Scientist: Our target is a YidB family protein from Rhodomicrobium: MGHSDNPAESIVKGFIQEQGGVSGLISKFEKEGLGPIVRSWVGKDEKQPISAGQIHRALGFETLQKLGAKVGLSADATAEALSELLPNTVGTLTAGGATRARWDWRY

The starting design is a helical minibinder of 82 residues: SEQRRLARRAVDLAEEIENEALIAGGEENAEKVEAFKSQPGSVKENGERFARLVAREMPEVLRSERARAAMRELDRVLARLN

In silico complex, binder last:
């Protein structure tokens, strides 16, 4: 079966836990008007993209600098890496990324 | 028709509550919701059963104000369904 030994994803998962889990992460992005983007990563197939600038605005320099120090990246490079990794990492944490069944309640 | 619109609204609210369940409890909560999505019966009956599922099986979801608001709106929509 598929195996994902992606160390970057494991680091991002830990970062999300430090932010208070997915709910804590969503709260930070909602403060900057980015809630709909981050919520699109939860449980659905279509994930809206996010830019490094939006990451920087929502998380702030100190948070990005701290995470980046763990892996030898600047705050700017960390924001860029998160813009690529965060959507799928949130999807994995919230339902494994697989397509979920549609609701099929009869009328 | 209004009844079809209400039924679709109820499903949309259930999906919103499902998203809060995924945020709160990940795969474990996803599995509980997936087992529930294709239950026989009316939208009104299934909506009421789903509300009970959340309260009994996933009470941590109700720590979310967004989930509580969606549950209240679901109750209002279900009251208008036949």
């Amino acid at each position: 079966m598929g195996h994902s030994d992606n160390p970057a994803e494991s680091i991002v998962k830990g970062f999300i836990q430090e932010q208070g889990g997915v709910s804590g992460l969503i709260s930070k992005f909602e403060k900057e008007g980015l809630g709909p983007i981050v919520r699109s990563w939860v449980g659905k197939d279509e994930k809206q993209p996010i830019s490094a600038g939006q990451i920087h605005r929502a998380l702030g320099f100190e948070t990005l600098q701290k995470l980046g120090a763990k892996v030898g990246l600047s705050a700017d490079a960390t924001a860029e890496a998160l813009s690529e990794l965060l959507p799928n990492t949130v999807g994995t944490l919230t339902a494994g990324g697989a397509t979920r069944a549609r609701w099929d309640w009869r009328y | 028709s209004e009844q079809r619109r209400l039924a679709r609204r109820a499903v949309d609210l259930a999906e919103e509550i499902e998203n809060e369940a995924l945020i709160a409890g990940g795969e474990e909560n996803a599995e509980k919701v997936e087992a529930f999505k294709s239950q026989p019966g009316s939208v009104k009956e299934n909506g009421e059963r789903f509300a009970r599922l959340v309260a009994r099986e996933m009470p941590e979801v109700l720590r979310s104000e967004r989930a509580r608001a969606a549950m209240r709106e679901l109750d209002r929509v279900l009251a208008r369904l036949n």

Where does it sit?

Colleague: Binder helices 1, 2 and 3 gather around the target's tail, especially W103 and W105. Binder E18 forms a salt bridge with target R100, while binder L22 and I23 cover a patch around target V42. All structures and binding outcomes here are computed, not measured.

Scientist: Give a verdict on the binder mutation F36M: tighter, looser, or the same?

Colleague: Tighter, by prediction. In helix 2, F36 only grazes target W105, whereas M36 has a backbone hydrogen bond with it. Flexible methionine may let the tail settle better. This becomes the working design.

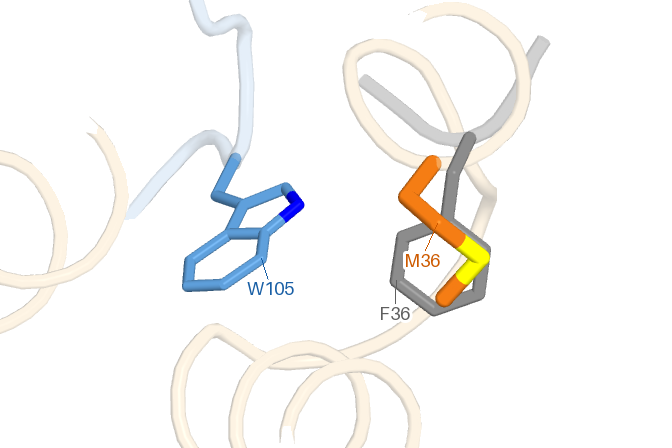
F36M beside target W105, with the old side chain gray, the new one orange and target residues blue. These views use one predicted model apiece and draw its polar contacts as dashes; some don't hold up in repeat predictions, and the text doesn't count them.

Scientist: Does Q3Y reduce affinity?

Colleague: No, predicted affinity rises, so it stays. Oddly, this helix 1 position touches target Y107 less than before. The benefit may be indirect, since binder R8 now packs against target Y107, and binder E15 against target W103.

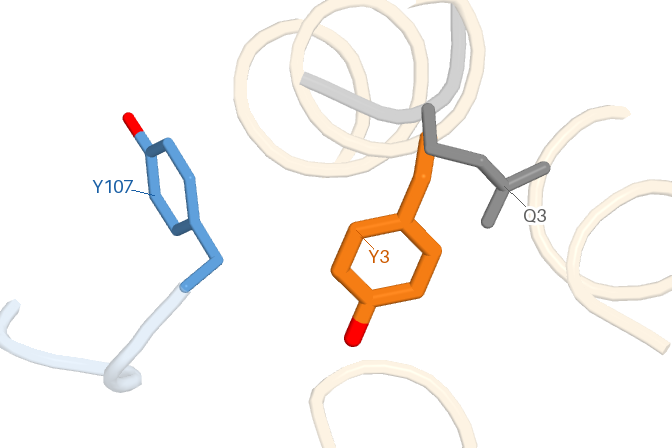
Q3Y beside target Y107.

Scientist: Does a variant with Y3D and E15K gain or lose affinity?

Colleague: It is predicted to lose affinity and is dropped. Binder K15 rests on target W103 as E15 does, but D3 and R8 both miss target Y107. Either charge change could be responsible.

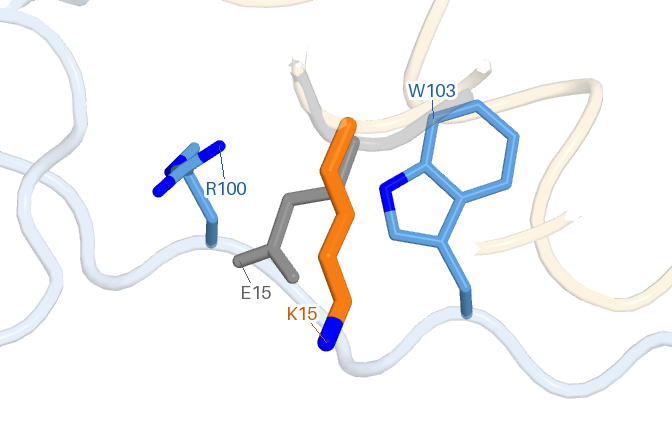
E15K with target R100 and W103.

Scientist: True or false: L22V, I23E, G47L and R66Y together strengthen binding.

Colleague: False; predicted binding is far weaker, with no reliable placement. In the working design, I23 nestles among target V22, S23, I26 and V42, a largely greasy patch that probably disfavors glutamate. With four mutations, the blame is uncertain.

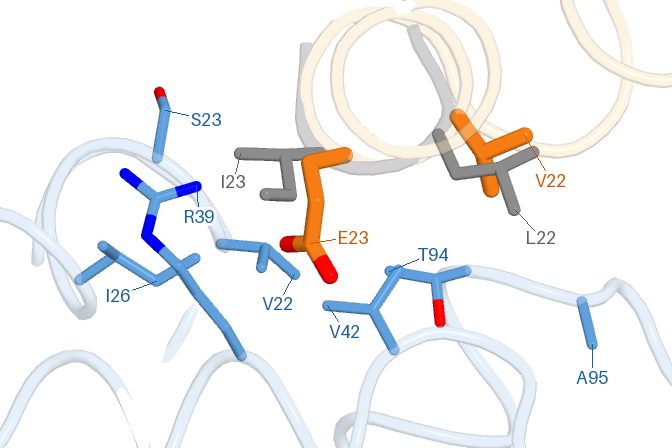
L22V and I23E laid onto the earlier pose, near target V22, I26 and V42.

Scientist: Your verdict on V11I with E27P?

Colleague: Tighter in the prediction, and both are kept. The longer I11 retains target W103 and W105 and also reaches Y107. In helix 2, E27 merely brushes the target, while the compact, uncharged P27 lies against target T94, A95 and G96. Either could help.

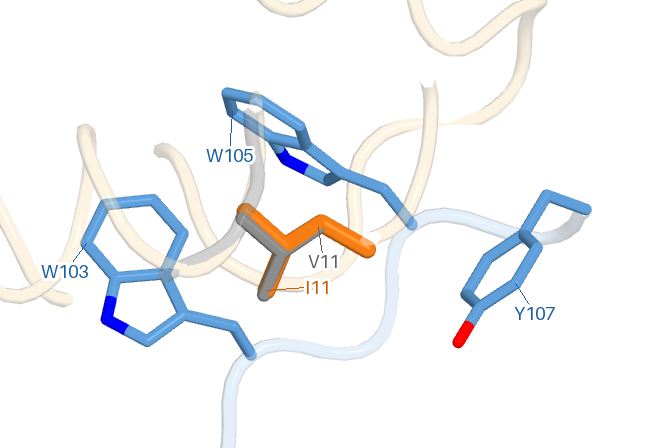
V11I with target W103, W105 and Y107.

Scientist: Does A14I reduce affinity?

Colleague: Yes, predicted affinity falls sharply, so we keep alanine. Both side chains meet target W103 and W105, but binder A7 loses target Y107, E18 stops packing against target R100, and M36 loses its hydrogen bond. In these surroundings, the extra bulk may displace the tail.

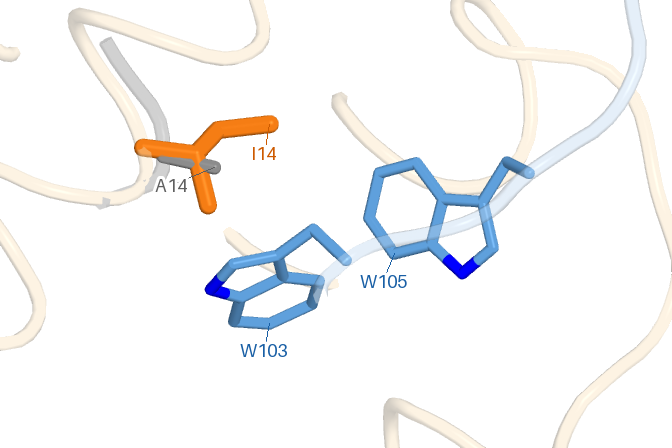
A14I with target W103 and W105.

Scientist: Is affinity gained or lost with I11W, G47L, F50V and R66Q?

Colleague: Predicted affinity drops steeply, and the complex has no dependable arrangement. Binder I11 and F50 normally flank the target's tryptophans, with G47 close by. Enlarging two and shrinking the other could spoil that pocket, though no mutation is isolated. We discard the variant.

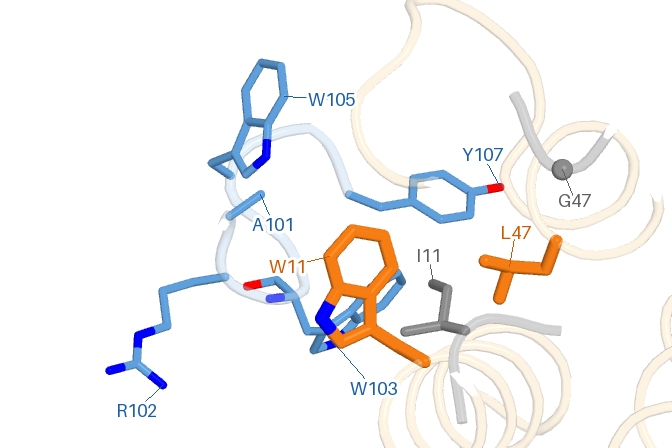
I11W and G47L near target W103, W105 and Y107.

Scientist: True or false: A14I, N19G, V33F and L53Y together strengthen binding.

Colleague: True, predicted binding improves, and all four carry forward. Binder I14 still meets both target tryptophans, F33 takes over V33's contact with target W103, and M36 joins it there. G19 gives up a hydrogen bond to target R100, but binder E15 gains one involving the backbone. Y53 has no lasting target contact. The effect of A14I evidently depends on its companions.

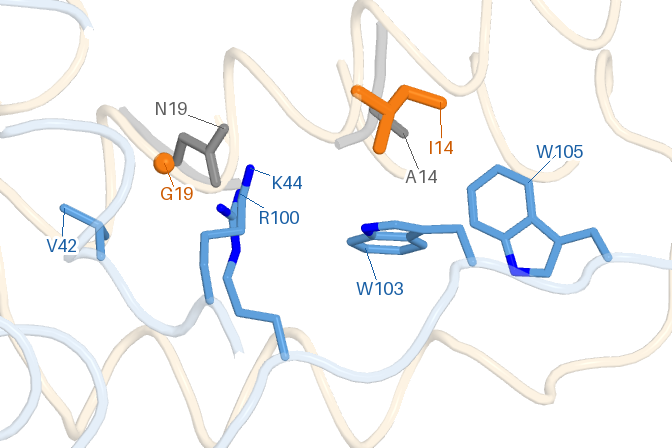
A14I and N19G with target V42, R100, W103 and W105.

Scientist: Tighter, looser or the same with Y3Q?

Colleague: About the same, as modelled, so Y3 stays. Its hydrogen bond to the backbone of target Y107 disappears with glutamine, which suggests that bond contributes little.

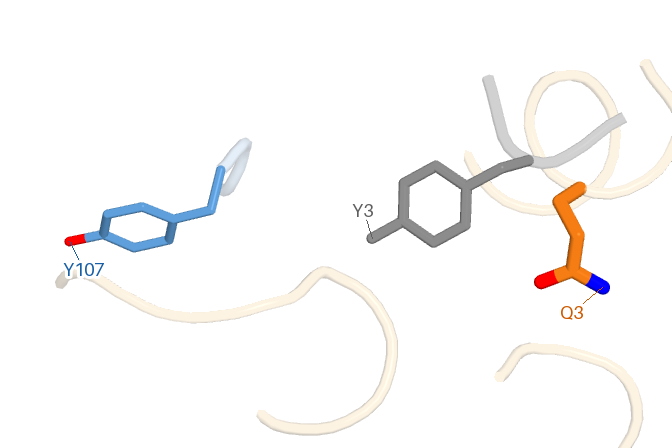
Y3Q beside target Y107.

Scientist: Do A30F, M36V, N46M and G47S reduce affinity?

Colleague: Yes, heavily, in a prediction that yields no trustworthy pose. In the working design, M36 and N46 hold the target's tryptophans, while small A30 and G47 skim target T94 and W105, respectively. Crowding or lost packing could explain it, so the set is dropped.

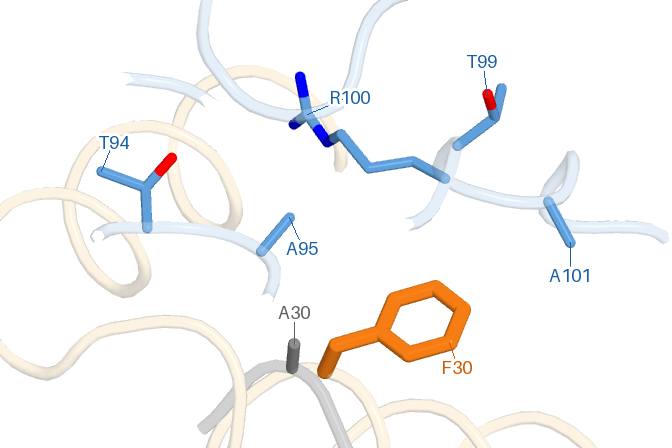
A30F laid onto the earlier pose, near target T94, A95 and R100.

Scientist: Does combining Y3Q, S38R, S42R and R52A gain or lose affinity?

Colleague: It gains predicted affinity and becomes the working design. Binder Q3, R4 and A7 now pack against target Y107, and R4 hydrogen bonds to it. In a binder loop, R42 brushes target W105 to Y107, where S42 reaches only Y107. Positions 38 and 52 stay clear of the target. Some contacts with target W105 vanish, so a better hold on the tail's tip may compensate.

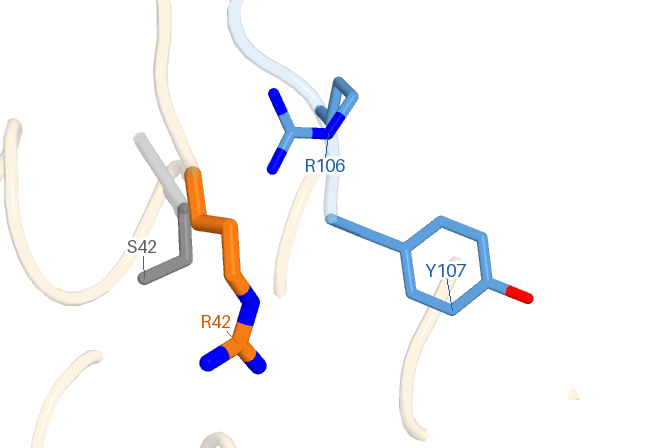
S42R with target R106 and Y107.

Scientist: True or false: E18F strengthens binding.

Colleague: False; binding is predicted to be much weaker, without a credible pose. E18 stays. Besides packing against both residues, it makes a salt bridge with target R100 and a hydrogen bond with target W103. Phenylalanine can supply neither bond.

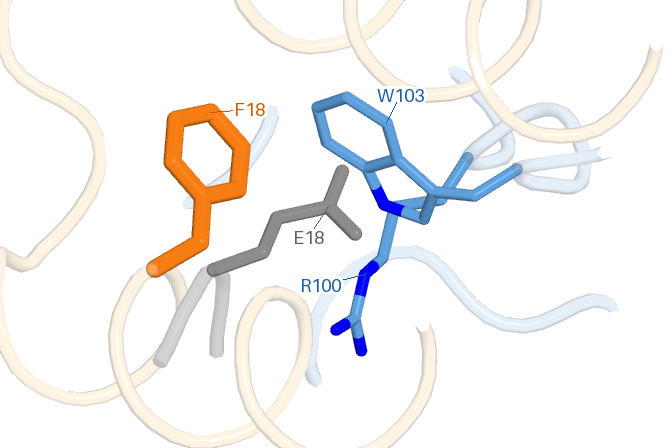
E18F laid onto the earlier pose, beside target R100 and W103.

Scientist: What is the verdict on R42L?

Colleague: Much looser, by prediction, so arginine remains. Leucine trades light contact along the tail for packing against target R106, and binder R4 loses its hydrogen bond to target Y107. These changes hardly explain so large a drop.

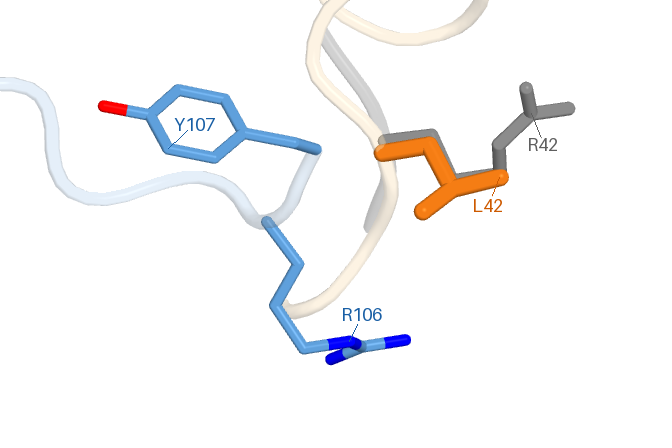
R42L with target R106 and Y107.

Scientist: Does E18L with K37Q reduce affinity?

Colleague: Yes, computed affinity falls a long way, and we drop both. Neither new residue holds the target. E18's polar bonds are gone, as are K37's hydrogen bond to the backbone of target A101 and its packing on A101 and W103. Binder I11 and I14 regain target W105, which apparently cannot compensate.

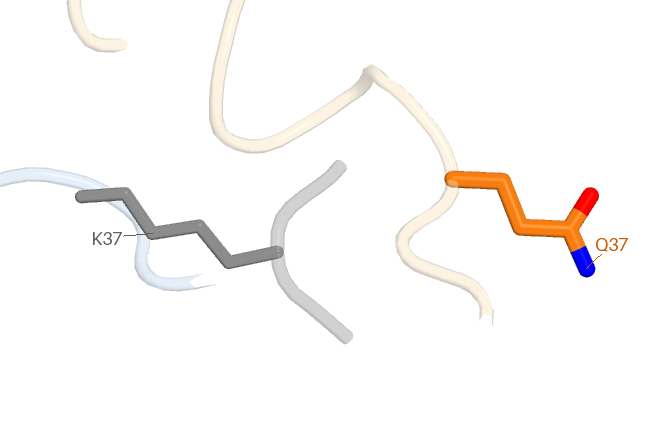
K37Q, with the old binder laid onto the new pose and no target residue close enough to draw.

Scientist: Does R4L gain or lose affinity?

Colleague: It loses predicted affinity, so R4 stays. Leucine still leans on target Y107 but cannot replace arginine's hydrogen bond, and binder E15 loses its bond to target R100. Packing alone seems insufficient here.

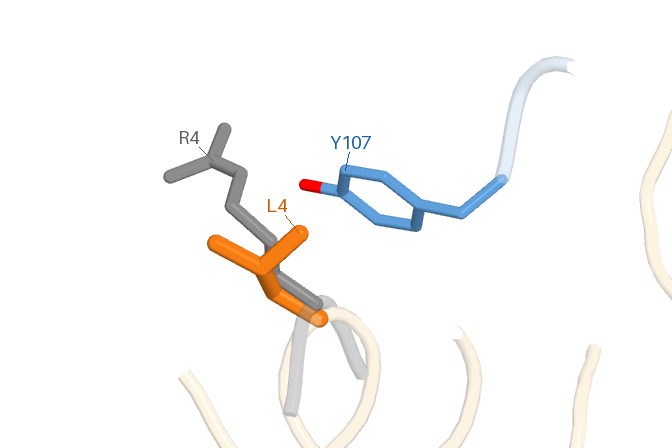
R4L beside target Y107.

Scientist: True or false: L22F strengthens binding.

Colleague: False; modelled binding weakens greatly, and we keep leucine. The ring retains target V42, T94 and R100 and adds G43, but binder I23 loses target V22, and E15 its hydrogen bond. The larger side chain may wedge helix 1 away.

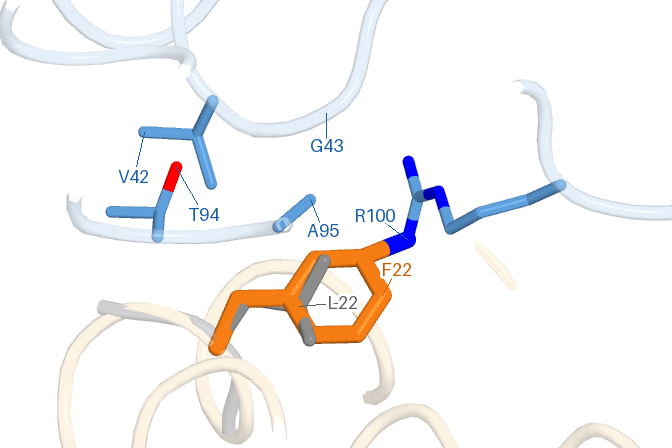
L22F with target V42, G43, T94 and R100.

Scientist: Your verdict on R4K, E18A, I23L and V43I?

Colleague: Far looser in the prediction, with no convincing docked arrangement, so none is kept. Three swaps are conservative, though they touch useful sites: binder V43, for instance, lines target W105 to Y107. E18A removes the salt bridge and is the natural suspect, but it isn't isolated.

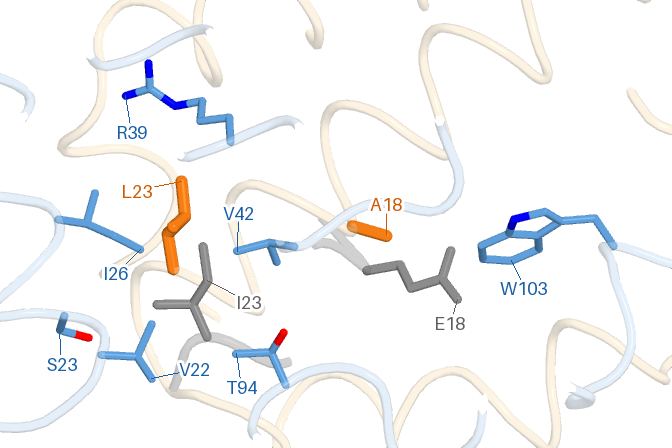
I23L and E18A with target V22, I26, V42 and W103.

Scientist: Does P27D reduce affinity?

Colleague: Yes, predicted affinity falls markedly, so proline stays. P27 lies along target L93 to G96, whereas aspartate makes no lasting contact. This stretch seems to prefer a nonpolar ring to an acid.

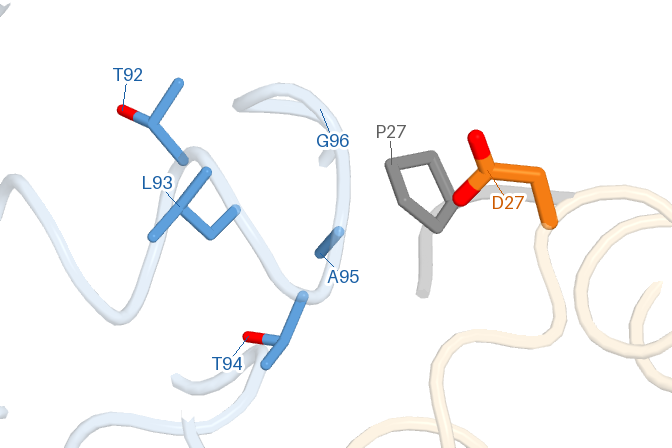
P27D with target T92 to G96.

Scientist: Is affinity gained or lost with R66S?

Colleague: A great deal is lost, by prediction, so R66 remains. From helix 5, it packs against target R39 despite their like charges, and serine loses that contact. Binder R4 and E15 also lose their hydrogen bonds. Arginine's long side chain may brace this edge of the interface.

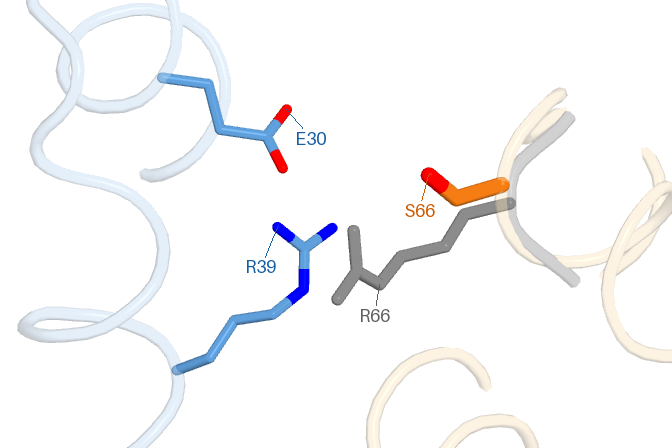
R66S with target E30 and R39.

Scientist: Which design comes out best?

Colleague: The working design that took on Y3Q, S38R, S42R and R52A. It is predicted to bind far better than the start, with a confidently modelled interface: SEQRRLARRAIDLIEEIEGEALIAGGPENAEKFEAMKRQPGRVKENGERFAAYVAREMPEVLRSERARAAMRELDRVLARLN

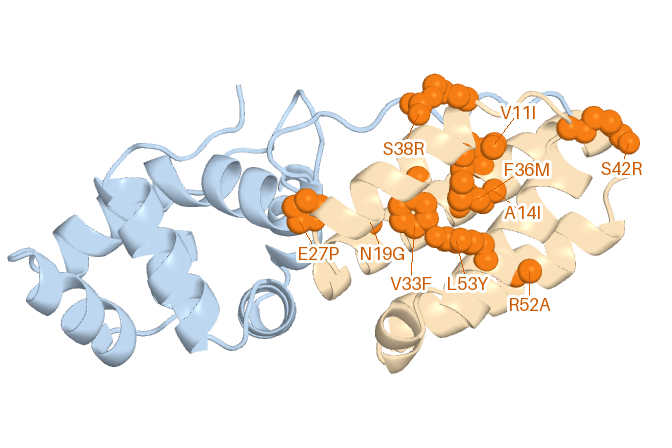
The final complex, target pale blue and binder pale orange, with side chains that differ from the start as orange spheres.

Scientist: So what does this target want?

Colleague: The predictions favor enclosing its aromatic tail. Binder I11, I14, F33, M36 and F50 give target W103 a hydrophobic pocket, while V43 and N46 meet target W105. Polar anchors appear to matter too: an acid at binder position 18 for target R100 and W103, lysine at 37 for the backbone of target A101, and arginine at 4 for target Y107.

Beside the tail, they favor leucine at 22 and isoleucine at 23 around target V42, and proline at 27 along target L93 to G96. Arginines at 42 and 66 are worth keeping, though the reasons are less clear.

They argue against greasy replacements at 4, 18 or 42, an aromatic ring at 22, an acid at 27 and serine at 66. Every variant that replaces G47 also fares badly, though always alongside other mutations. Extra bulk at 14 is favored only in combination, so judge it together with the surrounding changes.